# Substitutions in a minibinder against an NAD(P)-dependent oxidoreductase

The target was an NAD(P)-dependent oxidoreductase from Gammaproteobacteria.

Target sequence: MMASLPSLGFAGVGLMGLPMCQRLLAAGYPLTVWNRNPAKCAPLVEAGARQVATPAELCQHADVVMLCLADTSVVREVVFGAAGIAQGAKSGQLLVDFSSLEPTATREMATALVSQTGMSWLDAPVSGGVVGAEAGSLAVMVGGETADLERVRPVLLSLGQRVTHMGAVGAGQVTKACYQMIV

Starting binder sequence: SVEEELMKVEDEFFREAAQLFKFAEALGYNEKEEKKARKLIRALARIYRRRYEEILRKAAEENQ

Predicted structure:
Amino acid sequence: MMASLPSLGFAGVGLMGLPMCQRLLAAGYPLTVWNRNPAKCAPLVEAGARQVATPAELCQHADVVMLCLADTSVVREVVFGAAGIAQGAKSGQLLVDFSSLEPTATREMATALVSQTGMSWLDAPVSGGVVGAEAGSLAVMVGGETADLERVRPVLLSLGQRVTHMGAVGAGQVTKACYQMIV
Amino acid sequence: SVEEELMKVEDEFFREAAQLFKFAEALGYNEKEEKKARKLIRALARIYRRRYEEILRKAAEENQ
């Protein structure tokens, strides 16, 4: 008997988020989605995803809530704003943030989320662009606790071939910023 | 292939960066040590950028 797949939530169905979600659905994960512009979720709903009206509602349907959003201010609003993820989060849930953000702000938000709700945070910025997201060949640079990473490693491997644990929360964001200097 | 060589350079960078974070954590990671680790990883990136560029340059020369 194969263990049941974790239920996933995903906020941010943009150029990167859409193909990432399509890969997660194709891999068989139960998926609940939210986007600021709700029309962007239509292709995912047609493919079998659940759509919710607020970020907080993602937490009602998901063991792991994933983000792929534009910047630090957007992530802060989606997590801590009115009807944000923090309003619905429960102890034992995990947030995985694929967004490229400021490392200091990421550590501050992760600390606040754990303190307020018990929900843990992995920063997991990616590289490979839309093509990599479609092909499942993203590089994923992870900051956070080892146990949290290992819990979601199979999910991350549906999205990218190279998942590297960089260190504590924020280390993924630092690495991403420096990695941009190489490519 | 060129892609395989570029991926090897990137993987070496990720591995080395992870080791620098491990050292910073062992020294009692705080704001001061975090800034030092960030500077070291940035310097490491400049080294790996040169290797990345050299691979691309050699590949371009071999296609002539």
């Amino acid at each position: 008997m194969m263990a049941s797949l974790p239920s996933l939530g995903f906020a941010g169905v943009g150029l990167m988020g859409l193909p990432m979600c399509q890969r997660l659905l194709a891999a068989g994960y139960p998926l609940t989605v939210w986007n600021r512009n709700p029309a962007k979720c239509a292709p995912l709903v047609e493919a079998g995803a659940r759509q919710v009206a607020t970020p907080a509602e993602l937490c009602q349907h998901a063991d792991v809530v994933m983000l792929c959003l534009a910047d630090t201010s957007v992530v802060r609003e989606v997590v801590f704003g009115a009807a944000g993820i923090a309003q619905g989060a429960k102890s034992g849930q995990l947030l995985v943030d694929f967004s490229s953000l400021e490392p200091t702000a990421t550590r501050e938000m992760a600390t606040a989320l754990v303190s307020q709700t018990g929900m843990s945070w992995l920063d997991a910025p990616v590289s490979g662009g839309v093509v990599g997201a479609e092909a499942g060949s993203l590089a994923v640079m992870v900051g956070g606790e080892t146990a949290d990473l290992e819990r979601v490693r199979p999910v991350l491997l549906s999205l990218g071939q190279r998942v590297t644990h960089m260190g504590a929360v924020g280390a993924g964001q630092v690495t991403k910023a420096c990695y941009q200097m190489i490519v | 292939s060129v892609e395989e060589e570029l991926m090897k350079v990137e993987d070496e960078f990720f591995r080395e960066a992870a080791q620098l974070f491990k050292f910073a954590e062992a020294l009692g990671y705080n704001e001061k040590e975090e800034k030092k680790a960030r500077k070291l990883i940035r310097a490491l990136a400049r080294i790996y950028r040169r290797r990345y560029e050299e691979i691309l340059r050699k590949a371009a020369e071999e296609n002539q």

All structures and binding outcomes here were predicted by a computational model, and none was measured experimentally.

## 1. M7N/R38L/Y48F

Predicted affinity after M7N/R38L/Y48F stood below that of the starting design, which remained the incumbent, the best design so far. Binder Asn7 added a hydrogen bond to target Arg162, Leu38 removed a positive charge near target Arg107, and Phe48 kept the contact with target Ile182. These seemingly harmless changes did not explain the decline.

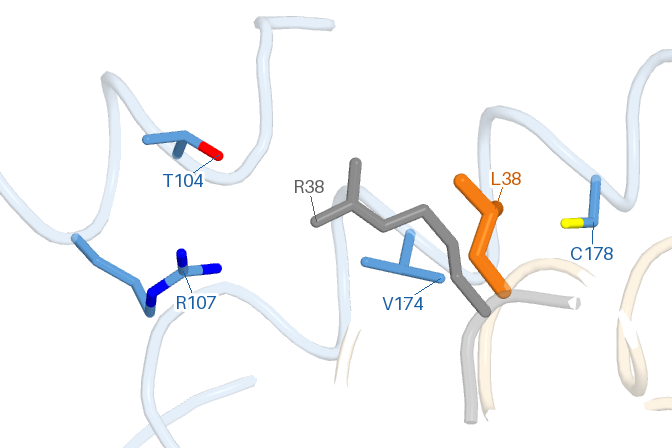
R38L beside target Arg107 and Val174, with the old side chain gray, the new one orange and target residues blue. Each close-up shows one of several predicted models, with close polar atoms joined by dashes; the text follows the consensus of the predictions, so the two can differ.

## 2. A17I/E34K

The predicted effect of A17I/E34K was a large reduction in target engagement. Binder Ala17 had only grazed target Met166, while Glu34 had formed a salt bridge with target Arg107. The candidate could not be placed reliably, so charge repulsion from lysine and crowding by isoleucine were only possible explanations.

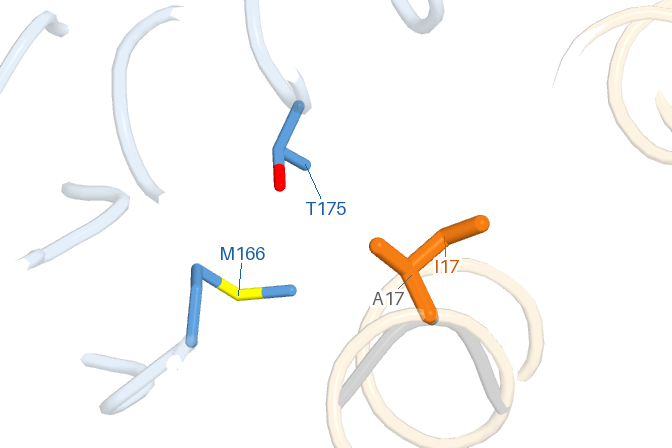
A17I with target Met166 and Thr175.

## 3. E10R/F21A/R46H

Upon E10R/F21A/R46H, the complex was predicted to form far less readily, and its geometry was uncertain. Binder Glu10 had paired with target Arg162 and hydrogen-bonded to Tyr179. Binder Phe21 had covered target Met166, Ala171 and Val174, and binder Arg46 had touched target Met181. Reversing a paired charge and removing a hydrophobic ring could each have been costly.

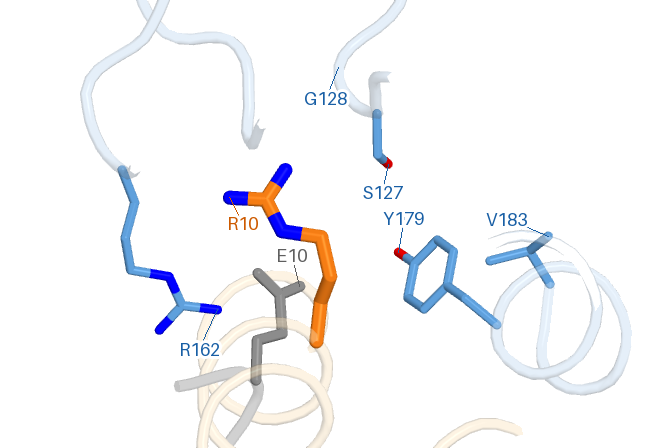
E10R with target Arg162 and Tyr179.

## 4. R42W/R46L

The binder bearing R42W/R46L was predicted to engage the target about as tightly as the incumbent, which was retained. Both new side chains rested against target Met181, as the arginines had, and Trp42 also reached target Cys178. Neither positive charge appeared essential, and extra hydrophobic surface brought no evident benefit.

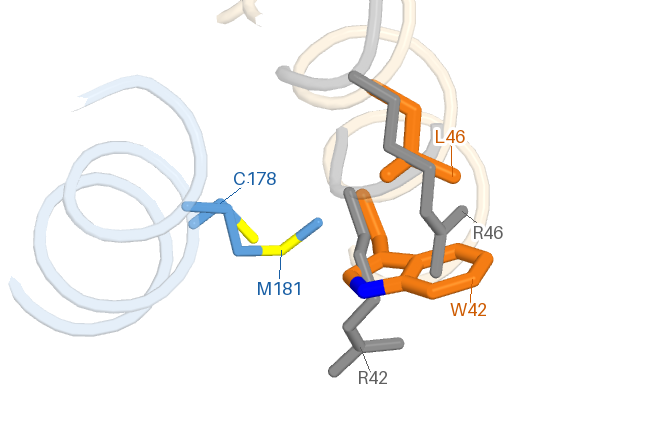
R42W/R46L with target Cys178 and Met181.

## 5. F14W/R42M

Computed affinity after F14W/R42M fell far below the incumbent's. Binder Phe14 had nestled among target Ala139, Met141, Thr164, Thr175 and Tyr179, and tryptophan traded the Thr175 contact for one with target Arg162. Binder Met42 gained target Cys178, but binder Ala45 and Arg46 lost target Met181. The larger ring may have shifted the binder, although its effect was not isolated.

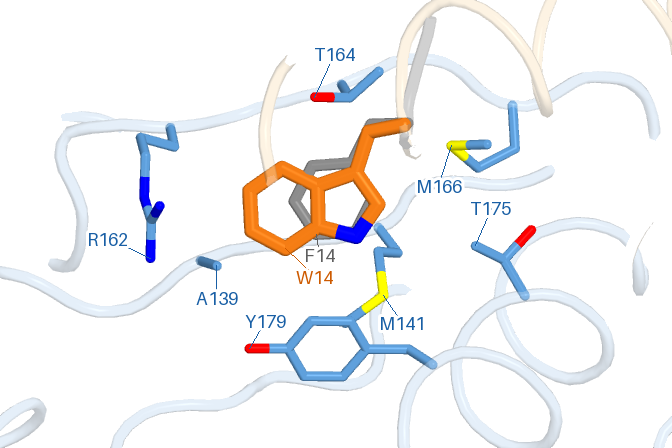
F14W among target Met141, Arg162, Thr175 and Tyr179.

## 6. F13M/R42K/R49K

F13M/R42K/R49K sharply reduced modelled target engagement, leaving no dependable binding arrangement. Binder Phe13 had lain against target Cys178, Tyr179 and Ile182, and the two arginines against target Met181 and Ile182. Because the lysines preserved charge, exchanging a rigid ring for flexible methionine seemed the likeliest cause.

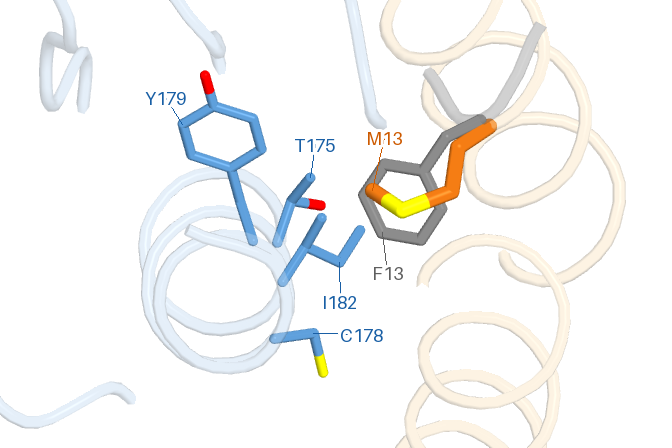
F13M with target Cys178, Tyr179 and Ile182.

## 7. D11E/F14K/F21M

With D11E/F14K/F21M, the complex was expected to form much less readily, and its contacts could not be trusted. In the incumbent's orientation, binder Lys14 would have brought a charge into the largely nonpolar site around target Met141. The other substitutions lengthened the acid paired with target Arg162 and removed the ring against target Met166, perhaps adding to the cost.

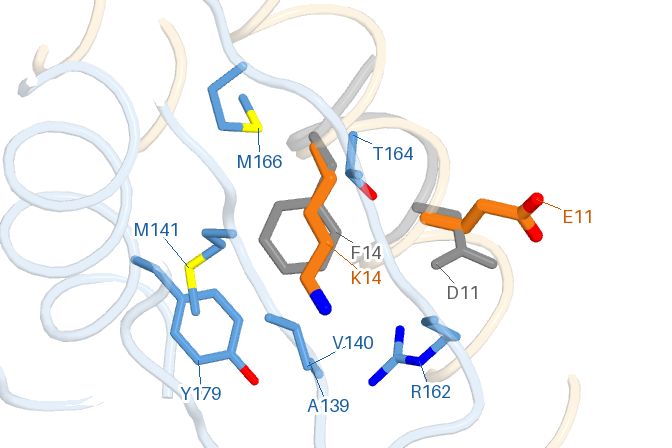
F14K and D11E, overlaid on the incumbent's pose, with target Met141, Arg162 and Tyr179.

## 8. D11Y/E34D/R46Q

The candidate carrying D11Y/E34D/R46Q was predicted to bind far less tightly than the incumbent, in no well-defined orientation. Binder Tyr11 could not reproduce the salt bridge to target Arg162, and the shorter Asp34 may have struggled to reach target Arg107. Gln46, at the binder position facing target Met181, was less suspect, since leucine had been tolerated there.

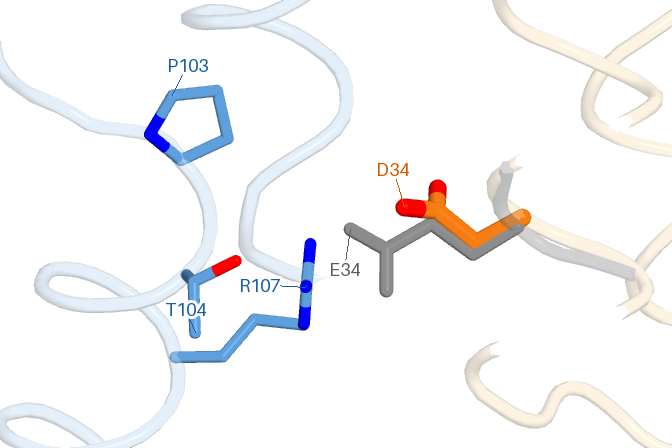
E34D, overlaid on the incumbent's pose, with target Pro103, Thr104 and Arg107.

## 9. A18S/R38S/Y48F

Predicted affinity after A18S/R38S/Y48F stood roughly level with the incumbent's, and the substitutions were not kept. Binder Ser18 added a hydrogen bond to the backbone of target His165, while Phe48 stayed on target Ile182. Binder Ser38 removed the like charge near target Arg107 but nearly lost contact with Val174. Gains and losses may have cancelled.

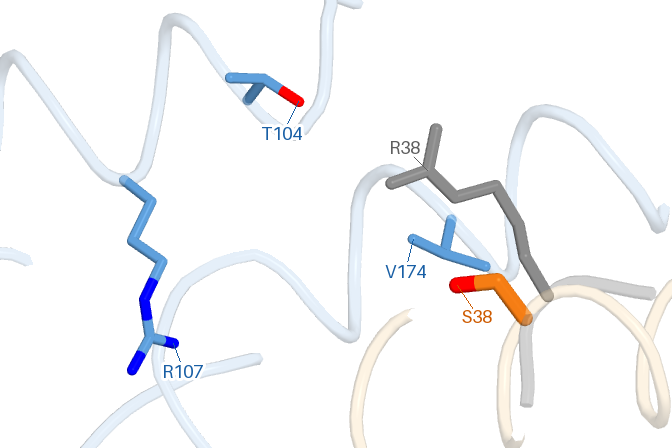
R38S with target Thr104, Arg107 and Val174.

## 10. E34K/R42L/Y48D

The computed effect of E34K/R42L/Y48D was much weaker engagement, without a reliable structure. Binder Lys34 again put a positive charge where an acid had paired with target Arg107, and Asp48 replaced a ring against the target's hydrophobic Ile182 with a carboxylate. Either could have hurt, and the role of binder Leu42, near target Met181, was unresolved.

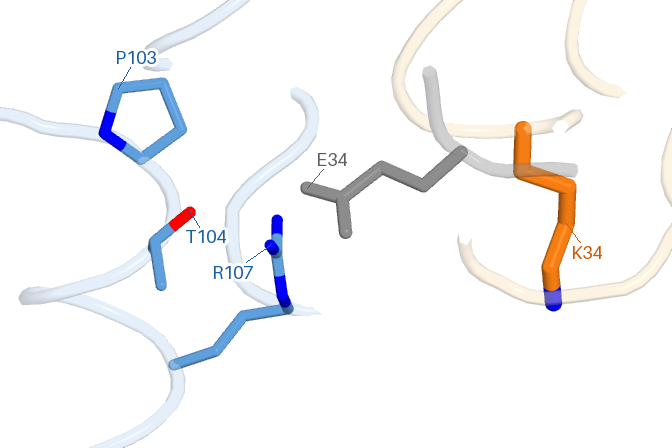
E34K, superimposed on the incumbent's pose, with target Pro103, Thr104 and Arg107.

## 11. D11M/F14Y/R46K

Upon D11M/F14Y/R46K, the modelled complex formed far less readily and had no clear geometry. Binder Met11 lacked the charge that had paired with target Arg162. Binder Tyr14 added a hydroxyl to the ring beside target Met141, potentially costly if buried without a partner. Both seemed likelier causes than the conservative change beside target Met181.

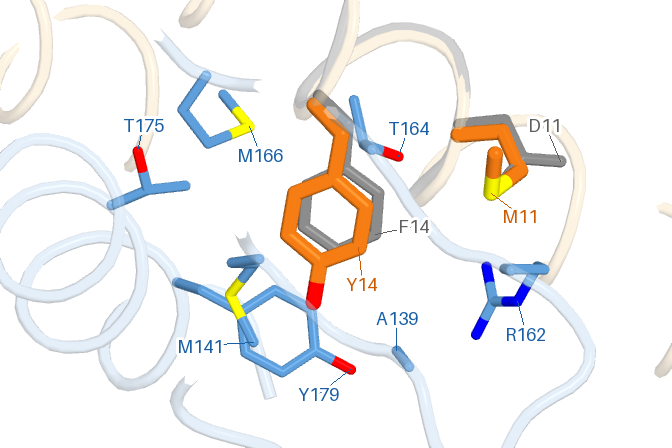
F14Y and D11M, superimposed on the incumbent's pose, with target Met141, Arg162 and Tyr179.

## 12. F13Y/A18V/F21V

The binder bearing F13Y/A18V/F21V was expected to hold the target far less tightly, and could not be positioned with confidence. The substitutions added a hydroxyl near target Tyr179, bulk beside target Met166, and a smaller side chain where a ring had reached target Val174. Valine also favors helices poorly, so both packing and the binder's first helix may have suffered.

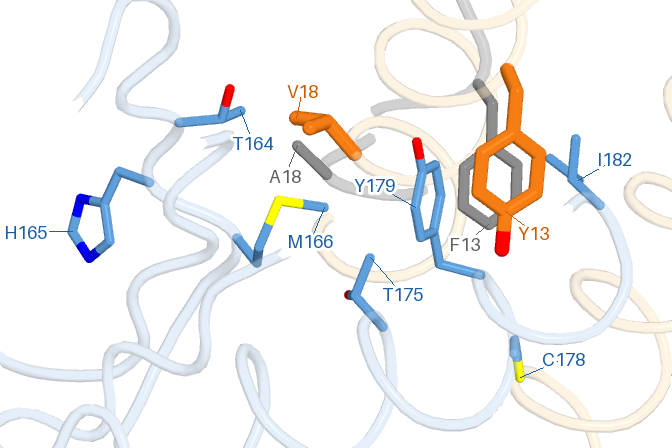
F13Y and A18V with target Met166, Cys178, Tyr179 and Ile182.

## 13. E34W/R42E

Predicted affinity after E34W/R42E stood above the incumbent's, and this candidate replaced it. Binder Trp34 gave up the salt bridge but lay against target Arg107, Gly170, Ala171 and Val174. Binder Glu42 kept target Met181 and added Cys178.

Elsewhere, binder Glu25 and Tyr29 gained contacts with target Gly167 and Ala168, respectively, and the charge of binder Arg38 no longer sat close to target Arg107. Broad aromatic packing plausibly outweighed the lost ion pair, though neither substitution was tested alone.

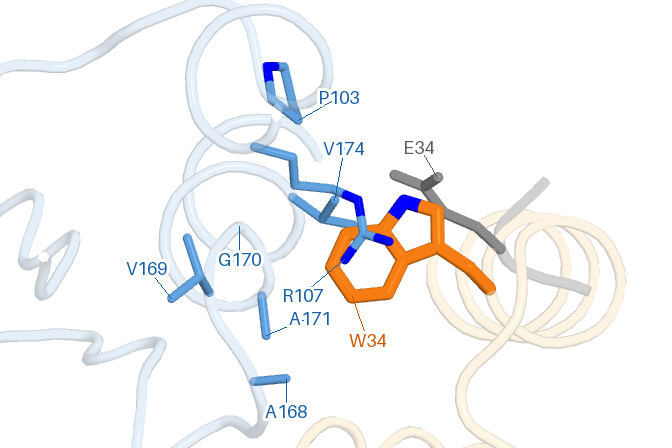
E34W with target Arg107, Gly170, Ala171 and Val174.

## 14. F21S/Y29I/A45E

F21S/Y29I/A45E reduced predicted engagement relative to the new incumbent. Binder Ser21 only brushed target Met166 and Ala171, and Ile29 lost the tyrosine's contacts with target Arg107, Ala168 and Val169. Binder Glu45 hydrogen-bonded to the backbone of target Gln180 but left Met181 and Ile182. Binder Phe13 also slid from target Cys178 and Ile182 to Met181, suggesting a disturbed fit that new polar contacts could not offset.

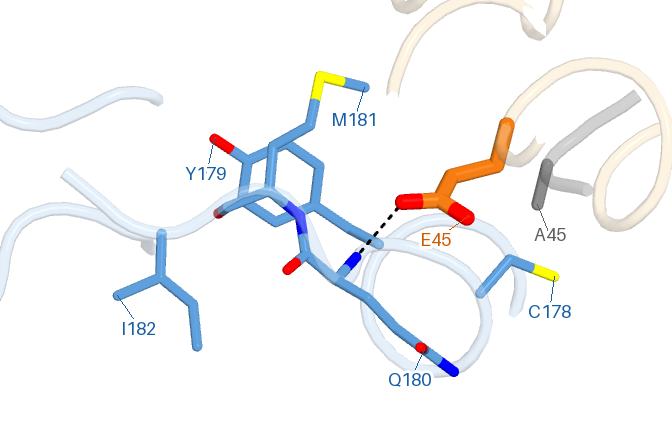
A45E with target Cys178, Gln180, Met181 and Ile182.

## 15. D11Q/Y29W/E42L

With D11Q/Y29W/E42L, the complex was predicted to form far less readily, and no trustworthy arrangement emerged. Neutral Gln11 removed one of the binder's salt bridges to target Arg162, a plausible cause. The larger ring near target Ala168 and the leucine near target Met181 could also have contributed.

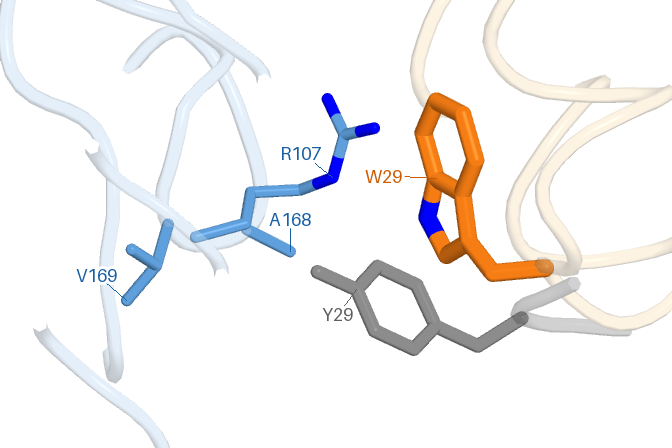
Y29W with target Arg107, Ala168 and Val169.

## 16. Q19R/R38V/R49K

The candidate bearing Q19R/R38V/R49K was predicted to engage the target more tightly and became the incumbent. Binder Lys49 kept target Ile182 and added a hydrogen bond to the Met181 backbone. Binder Val38 stayed on target Val174, while position 19 made no lasting contact before or after.

Binder Lys22 also gained a hydrogen bond to the backbone of target His165. The two new bonds may have outweighed some lost packing on target Cys178 and Met181, but no single substitution could be credited.

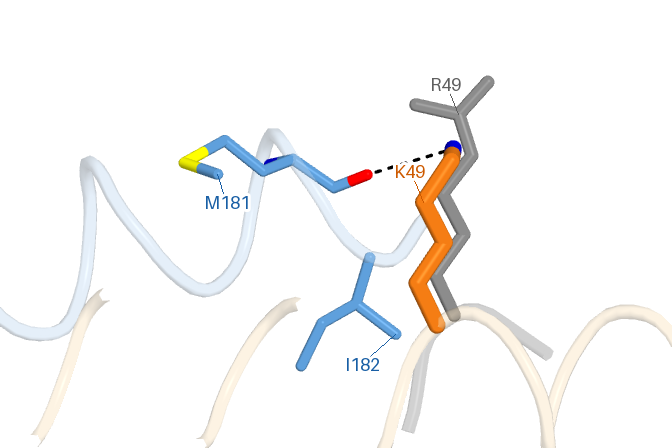
R49K with target Met181 and Ile182.

## 17. F23E/Y29N/I41V

Computed affinity after F23E/Y29N/I41V rose above the incumbent's, and all three substitutions were kept. Binder Tyr29 had by then been hydrogen-bonded to target Arg107 and resting on Ala168, whereas Asn29 merely skimmed Ala168. Binder Val41 retained target Cys178, and position 23 still had no persistent target contact. These contacts did not account for the gain.

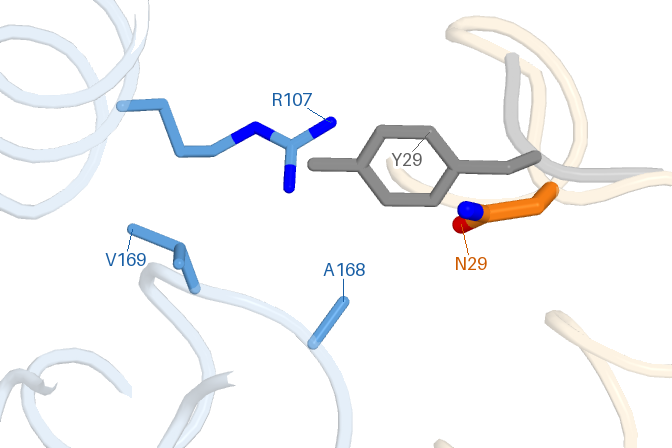
Y29N with target Arg107, Ala168 and Val169.

## The resulting design

Candidate 17 was the best overall, with predicted binding far better than that of the start. It carried Q19R/F23E/Y29N/E34W/R38V/I41V/R42E/R49K. In its confidently modelled interface, target Arg107 lay against binder Trp34 and formed a salt bridge with binder Glu31.

Final binder sequence: SVEEELMKVEDEFFREAARLFKEAEALGNNEKEWKKAVKLVEALARIYKRRYEEILRKAAEENQ

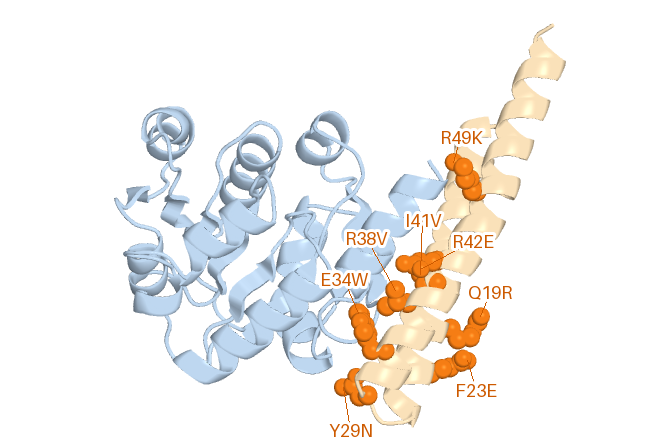
The final complex, with the target pale blue, the binder pale orange and side chains that differ from the start as orange spheres.

## What the predictions favored

On the binder's first helix, the predictions favored three phenylalanines: Phe13 against target Cys178, Tyr179 and Ile182; Phe14 against target Met141, Thr175 and Tyr179; and Phe21 against target Met166, Ala171 and Val174. They also favored the binder's acidic Glu10 and Asp11 opposite target Arg162. Every candidate that altered one of these five fared worse, even with conservative replacements, though always alongside other substitutions.

On the second helix, the favored designs placed a broad aromatic side chain, Trp34, against target Arg107 and Val174, and kept a small Ala45. Valine sufficed at binder positions 38 and 41, while Tyr48 and Tyr52 covered target Ile182. Across both helices, binder Lys22, Glu25 and Lys49 supplied hydrogen bonds to the target's backbone. Binder positions 42 and 46 did not appear to need arginine.

The predictions argued against combinations that enlarged or added polarity to binder Phe14, shrank Phe21, removed the acids facing target Arg162, put lysine at binder position 34, or placed acids at binder positions 45 and 48 beside the target's hydrophobic Ile182.